User: The target is a NIF system FeS cluster assembly NifU C-terminal domain-containing protein from the FCB group, possibly just one domain of it: MSLEEKVEKALETVRPYLKADGGDVKVIEITEDGIVKVEMIGACGSCSISPITLKTGIEQAILSHVSEIKSVVAINLAEIKERNGLSDNFCGTVKKS

The starting binder is a nanobody: ELQLVESGGGLVQAGGSLTVSCAASGRTSSISMMGWSRQAPGKERELVAVISNGGFANYADTVKGRFTISRDNAKNTLYLQMNSLKPEDTAMYYCAAPGPGGFRFDYWGQGTQVTVSG

Computed backbone of the complex, before any changes:
């Protein structure tokens, strides 16, 4: 199984969850030194997933399943932050203890 | 149901350090990610740190290098170590957990106040 196939297989484990929240991910490049460059796609309607949450979930998927990969870089993270604002956009009701 | 309880807030001098904690109880199995947000008076709530169940962490630029998020999965406890605190870090700090999709933070605690005096 090629490195590209291993990375895509790892991402398929989280894509249903990303799509359910209005997001997706595209692999742009895998470098010879083990860096995966991704483009994060989409956002939900009136709510947006935090850019750092998206990156963290993608990192968990790839780095925990593909030992050859050293790091993940989201090439459009700055654009997502600008589009979704700088504040966290939490959806749902605050649950009080 | 999932309950989140923050603790450890207080008054600290600028340049000081403080650790806040969050205890999760109830429906706690397989919490995929957890995060810390904060809300200062007159400002919007800001997500400052996120950590996955595998330990991968990311931070807002405003706190990167000063704050460290960690979790103890066995105890369902989330921590935020805050170093080199500034008056601008004064805020109510909230623990957050995701809803069914795993990427949106739907659950929040009551918060713990952190006040940094200069």
């Amino acid at each position: 199984m090629s490195l590209e196939e291993k990375v895509e297989k790892a991402l398929e484990t989280v894509r249903p969850y990303l799509k359910a929240d209005g997001g997706d991910v595209k692999v742009i490049e895998i470098t010879e030194d083990g860096i995966v460059k991704v483009e994060m796609i989409g956002a939900c309607g009136s709510c947006s997933i935090s850019p750092i949450t998206l990156k963290t979930g993608i990192e968990q998927a790839i780095l925990s399943h593909v030992s050859e990969i050293k790091s993940v870089v989201a090439i459009n993270l700055a654009e997502i932050k600008e589009r979704n604002g700088l504040s966290d956009n939490f959806c749902g009701t605050v649950k009080k203890s | 149901e999932l309950q989140l309880v923050e603790s450890g807030g207080g008054l600290v001098q600028a340049g000081g350090s403080l650790t806040v904690s969050c205890a999760a109880s109830g429906r706690t199995s397989s919490i995929s990610m957890m995060g810390w947000s904060r809300q200062a008076p007159g400002k919007e709530r800001e997500l400052v740190a996120v950590i996955s169940n595998g330990g991968f962490a990311n931070y807002a630029d405003t706190v990167k290098g000063r704050f460290t998020i960690s979790r103890d999965n066995a105890k369902n406890t989330l921590y935020l170590q805050m170093n080199s605190l500034k008056p601008e870090d004064t805020a109510m700090y909230y623990c957050a957990a995701p809803g069914p999709g795993g990427f949106r933070f739907d659950y929040w605690g009551q918060g713990t106040q952190v006040t940094v005096s200069g």

Where do they meet?

Reply: The site is mostly helical. Target Y17, L18 and D21 lie along one stretch, and I52, T53, T56, E59, Q60 and L63 along another, with loop residues I49 and D88 also taking part. The nanobody uses all three CDR loops and some framework. Numbering is sequential along each chain, with no antibody scheme. Every structure and outcome here is computed, so treat each as a likely but untested prediction.

User: Trial 1 makes the binder mutations S52→D and F105→N. In CDR2, S52 hydrogen-bonds to target Q60, and in CDR3, F105 rests on target T53. Gain, loss or no change?

Reply: A large predicted loss. The variant has no reliable placement on the target, so its contacts are unknown. A charged aspartate may suit Q60 less than a small hydroxyl does, but either mutation could be responsible.

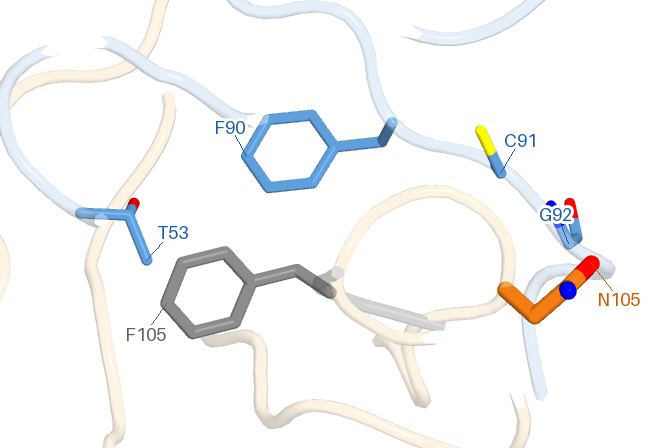
Binder F105→N, overlaid on the earlier pose near target T53 and F90, with the old side chain gray, the new one orange and target residues blue. Throughout, dashed lines are the polar contacts of just the one model drawn; the description keeps to bonds found in a majority of the models.

User: Trial 2 is F103→M in CDR3, where the ring lies against target Y17, L18, I49, T53 and G57. Which binds more strongly, the variant or the parent sequence, meaning the best design so far?

Reply: Neither; they are predicted to be about equivalent, so the parent sequence stays. Methionine keeps target Y17, I49 and T53 but gives up L18 and G57, while binder R104 picks up target S48. A flexible hydrophobic chain seems an adequate substitute for the ring.

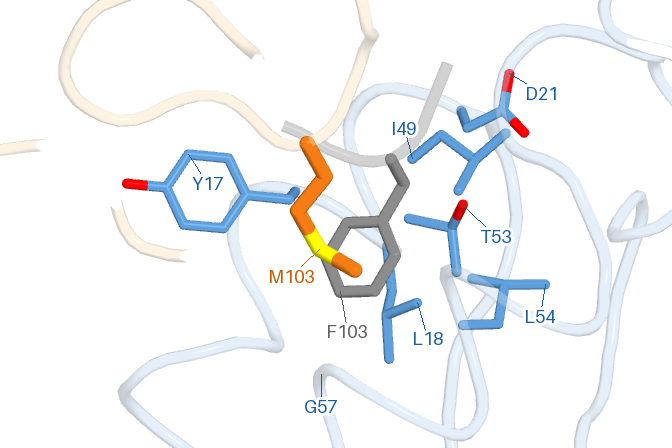
Binder F103→M among target Y17, L18, I49 and T53.

User: Trial 3 pairs S52→F with F56→E in CDR2. S52 bonds to target Q60, and F56 covers target E59, Q60 and L63. I need a binder at least as good as the parent sequence. Does this clear that bar?

Reply: No, it is predicted to fall far short. No dependable binding arrangement emerges. Phenylalanine may crowd Q60, and glutamate would put a negative charge beside target E59, though the two effects cannot be separated.

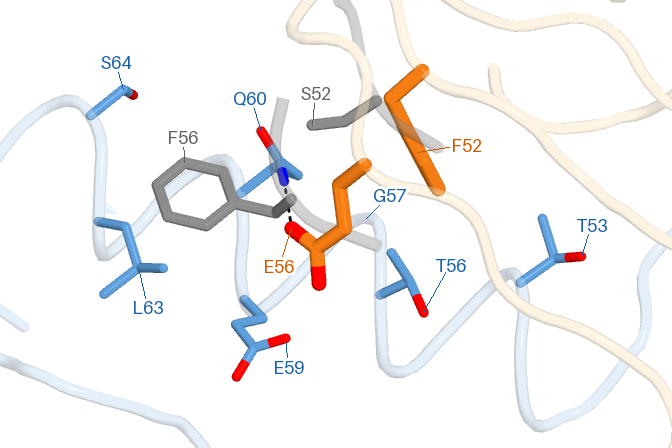
Binder S52→F and F56→E near target E59, Q60 and L63.

User: Trial 4 combines F103→K and D106→H in CDR3. F103 occupies the patch around target Y17 and I49, while D106 only grazes target T93. Tell me plainly whether this helps or harms binding.

Reply: It harms predicted binding severely, and the variant cannot be placed with confidence. Burying a charged lysine in a largely hydrophobic patch is a plausible cause, although the histidine may contribute.

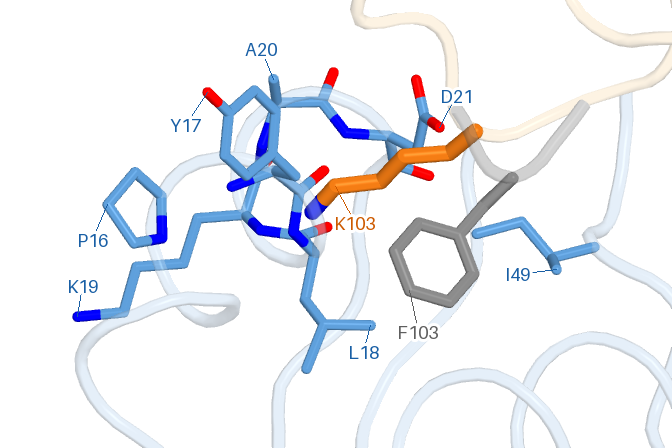
Binder F103→K, overlaid on the earlier pose near target Y17, L18, D21 and I49.

User: Trial 5 makes G54→A and F56→R in CDR2. The G54 backbone hydrogen-bonds to target Q60, and F56 lies across target E59, Q60 and L63. Is that a gain, a loss or no change?

Reply: A predicted loss. The binding geometry is uncertain, so there is no evidence that arginine pairs with E59. Removing the aromatic cover from L63 may be the cost, but alanine is not tested alone.

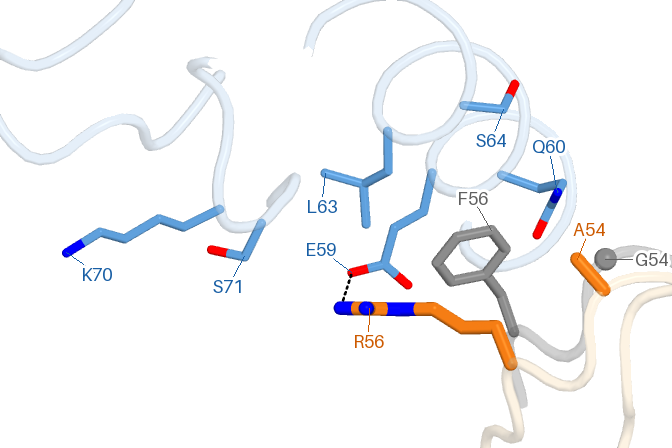
Binder G54→A and F56→R near target E59, Q60 and L63.

User: Trial 6 is G102→S, at a CDR3 position with no consistent target contact. How does it rank against the parent sequence?

Reply: The variant is predicted to bind more strongly, and G102→S is carried forward. Serine only brushes target Y17 and D21, which hardly explains the gain. Being less flexible than glycine, it may steady the loop beside binder F103.

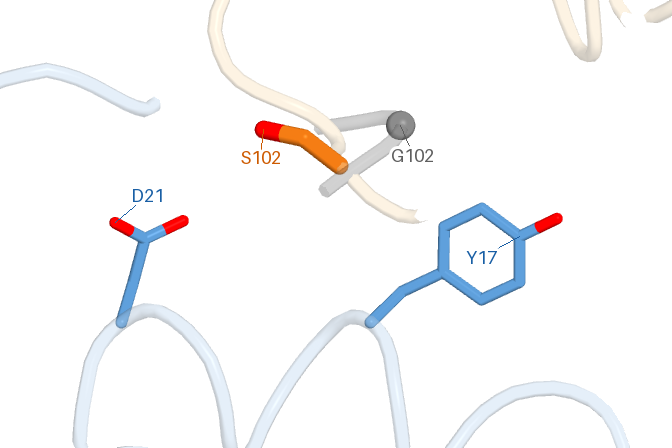
Binder G102→S beside target Y17 and D21.

User: Trial 7 makes M33→Q in CDR1 and V50→Q in CDR2. M33 touches target T53, and V50 sits against target I52 and T56. Does the variant at least match the parent sequence?

Reply: No, its predicted binding is far weaker, with no trustworthy docked position. Both mutations put polar amides where nonpolar side chains meet the helix, probably without enough hydrogen bonds to repay their burial.

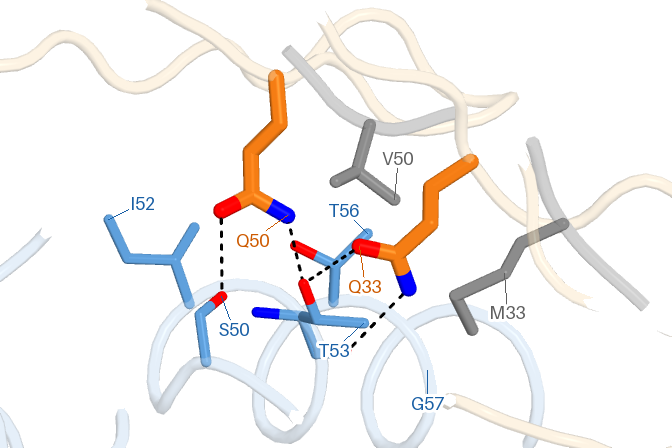
Binder M33→Q and V50→Q near target I52, T53 and T56.

User: Trial 8 tries G54→L and F56→Y. G54 meets target Q60 through its backbone, and F56 contacts target E59, Q60 and L63. Does the pair help or harm?

Reply: It helps predicted binding, and both mutations join the parent sequence. Binder L54 keeps the backbone bond and adds packing against Q60, while Y56 retains Q60 and L63 but not E59. Elsewhere, binder S37 and R45 lose their links to target D88, and binder N58 leaves target I52. Fuller enclosure of Q60 may outweigh those losses, though neither mutation can take sole credit.

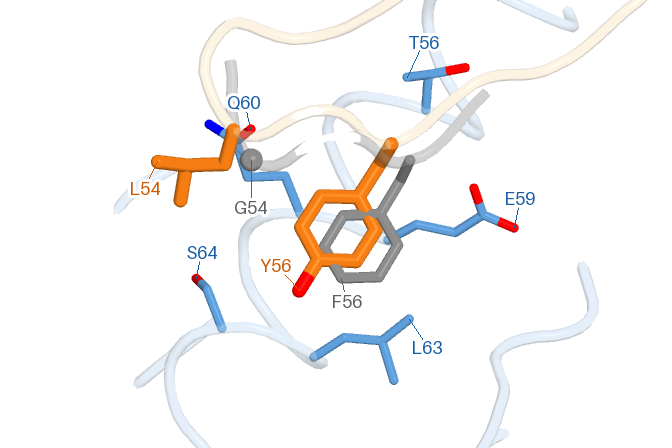
Binder G54→L and F56→Y near target E59, Q60 and L63.

User: Trial 9 is M33→P, replacing a side chain that rests on target T53 and T56. Gain, loss or no change?

Reply: A large computed loss. Proline keeps T53 but not T56. The salt bridge from binder D61 to target K81 also disappears, although the binder's F103 backbone gains a hydrogen bond to target D21. Proline probably lacks methionine's reach and may distort the backbone.

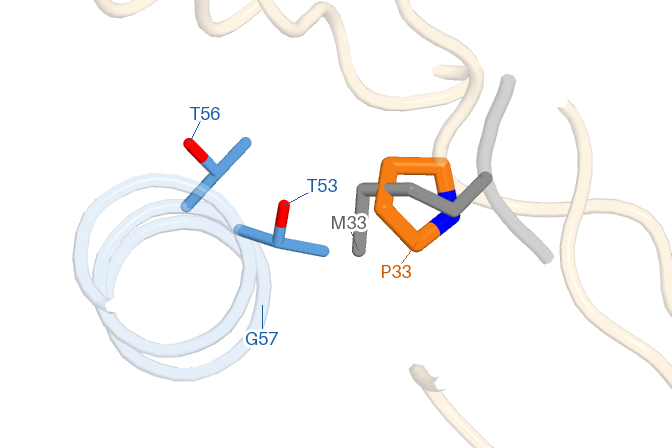
Binder M33→P beside target T53, T56 and G57.

User: Trial 10 pairs S32→A in CDR1 with D106→S. The old residues only skim target Y17 and K95, respectively. Which is stronger, the variant or the parent sequence?

Reply: Neither; their modelled binding is about the same, and the mutations are not kept. A32 has no lasting contact, S106 grazes target V94, and binder S102 gains a hydrogen bond to target D21. Both mutated positions seem peripheral.

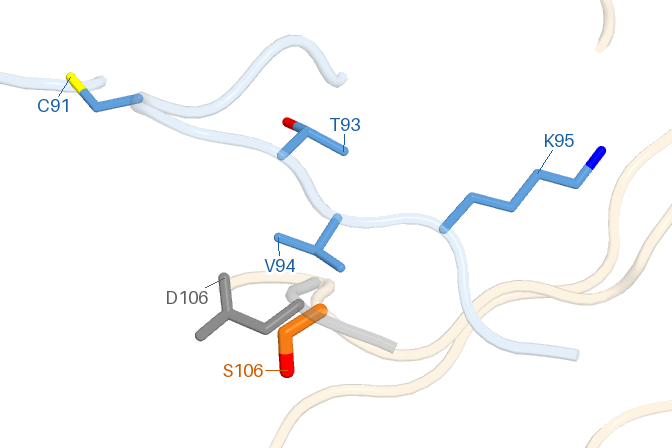
Binder D106→S near target T93, V94 and K95.

User: Trial 11 combines M33→P with Y59→A in CDR2. M33 lies against target T53 and T56, while Y59 has only a glancing contact with target I52. Is this at least as good as the parent sequence?

Reply: No, it is expected to be far worse. Proline scarcely reaches target T53 and G57, and A59 still just brushes I52. Since M33→P alone is similarly costly, lost methionine packing is the likeliest explanation.

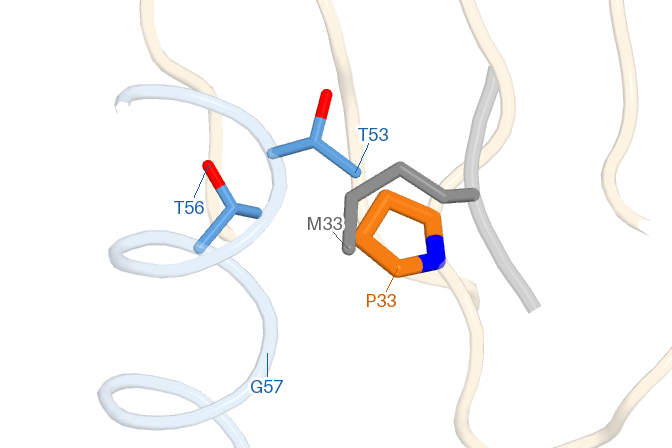
Binder M33→P with target T53, T56 and G57.

User: Trial 12 makes D106→S alone, removing an aspartate in faint contact with target K95. Plainly, does it help or harm?

Reply: Neither, really, in the prediction, so the parent sequence stands. Serine has no stable target contact. Hydrogen bonds form from binder S37 to target D88 and from binder S102 to target D21, while binder F103 loses target T53. The charge at position 106 appears dispensable.

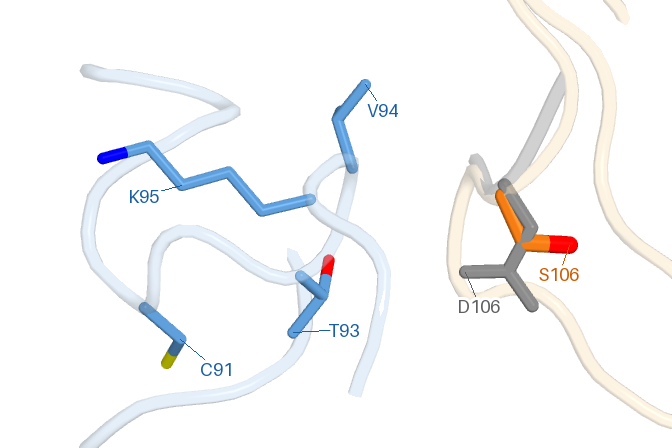
Binder D106→S with target C91, T93, V94 and K95.

User: Trial 13 makes F105→P and D106→E. In the current parent sequence, F105 leans on target F90 and D106 grazes target K95. Gain, loss or no change?

Reply: A predicted gain, and both mutations are carried forward. Neither new residue holds a steady target contact. Elsewhere, binder L47 meets target S50, and the S37 and S102 hydrogen bonds of trial 12 appear again. Those bonds bring no net gain there, so contacts explain this result poorly. Proline may favor a useful CDR3 shape, but its effect is not isolated from glutamate's.

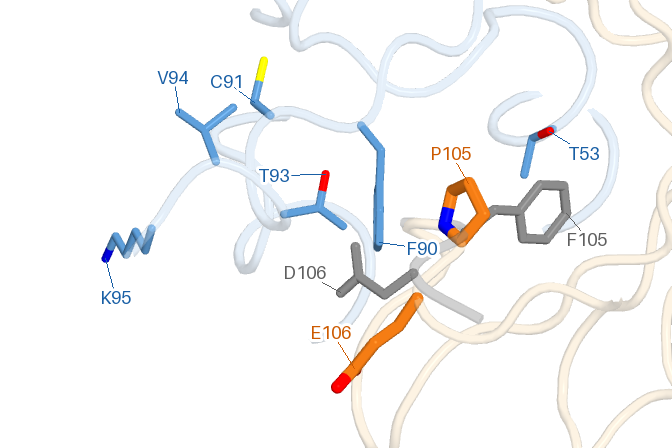
Binder F105→P and D106→E near target T53, F90 and K95.

User: Trial 14 pairs M33→L with G101→I in CDR3. M33 contacts target T53 and T56, and G101 lightly touches target P16, Y17 and A20. Which binds more strongly, this or the parent sequence?

Reply: The parent sequence, by a wide predicted margin. Leucine only skims target T53, T56 and G57, and isoleucine does little more than brush Y17 and A20. Binder N58 gains a hydrogen bond to target K55. Branched leucine may fit the helix less well than slender methionine, although replacing glycine could also strain CDR3.

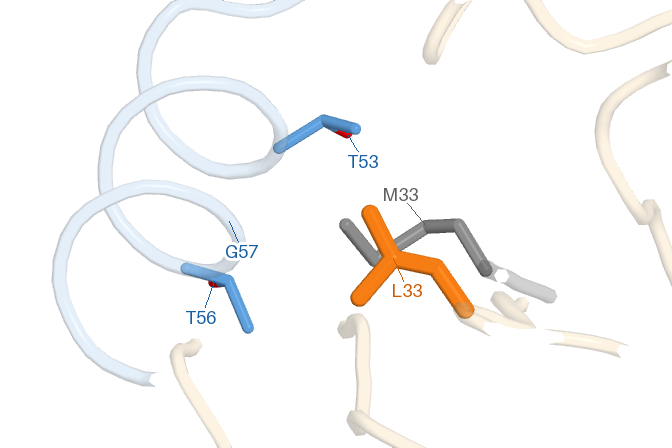
Binder M33→L beside target T53, T56 and G57.

User: Trial 15 makes L54→N and G101→M. Binder L54 has both packing and a backbone hydrogen bond with target Q60, while G101 grazes target P16, Y17 and A20. Does this meet the bar set by the parent sequence?

Reply: No, it is predicted to fall short. M101 settles against P16 and Y17, and N54 hydrogen-bonds to Q60. However, leucine's packing is gone, and binder S52 and N53 both lose their bonds to Q60. That disruption may outweigh both the new packing and the separation of binder K64 from the like-charged target K81, though either mutation could cause the loss.

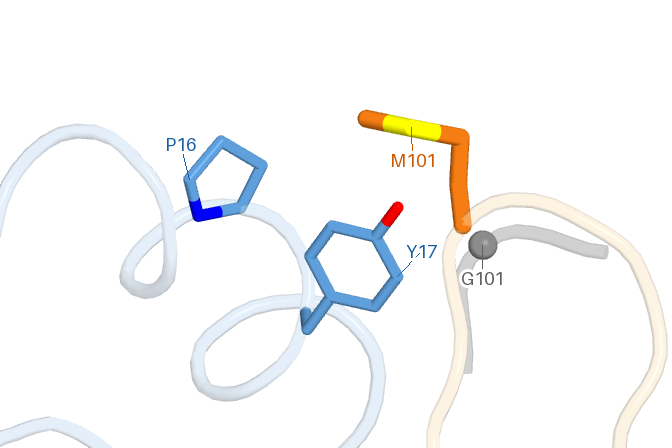
Binder G101→M beside target P16 and Y17.

User: Trial 16 is F103→L. The ring now contacts target V14, Y17, L18, I49, T53 and G57. Does the mutation help or harm?

Reply: It harms predicted binding. Leucine retains only Y17 and I49. Its backbone gains a hydrogen bond to target D21, but binder R104 stops packing against that residue. Since methionine is tolerated in an earlier parent sequence, reach across the patch may matter more than aromaticity.

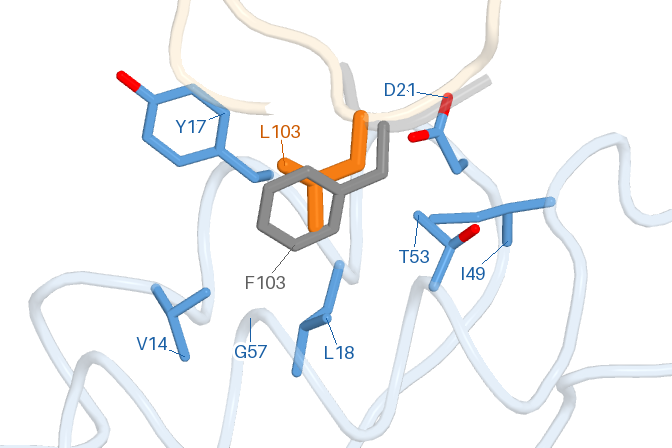
Binder F103→L among target V14, Y17, L18, I49 and T53.

User: Which design is best overall, and what does this target want from a binder?

Reply: The best carries G54→L, F56→Y, G102→S, F105→P and D106→E, and is predicted to bind far better than the start: ELQLVESGGGLVQAGGSLTVSCAASGRTSSISMMGWSRQAPGKERELVAVISNLGYANYADTVKGRFTISRDNAKNTLYLQMNSLKPEDTAMYYCAAPGPGSFRPEYWGQGTQVTVSG

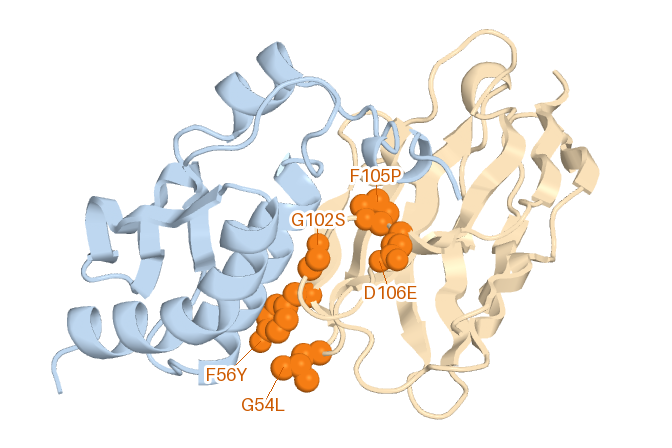
The final complex, with the target pale blue, the binder pale orange and side chains that differ from the start as orange spheres.

The predictions favor a hydrophobic center in this confidently modelled interface. Binder position 103 wants a long nonpolar side chain, phenylalanine or methionine, for the patch around target Y17 and I49. Binder M33 and V50 cover target T53 and T56, and every variant that replaces M33 fares far worse.

Around that center, they favor polar partners. Target Q60 takes hydrogen bonds from binder S52, N53 and the L54 backbone, with leucine and an aromatic residue at position 56 packed alongside. Binder N58 bonds to target T56 and E59, while binder S102 and R104 meet target D21 through a hydrogen bond and a salt bridge. In the framework, S37 and R45 engage target D88, and D61 pairs with target K81. The gains involving S102 and P105 suggest that CDR3 shape matters too.

The predictions argue against proline at binder position 33 and leucine at 103. Less certainly, because these mutations come in pairs, they disfavor charge at 56 or 103, bulk or charge at 52, glutamine at 33 or 50, and large side chains at 101.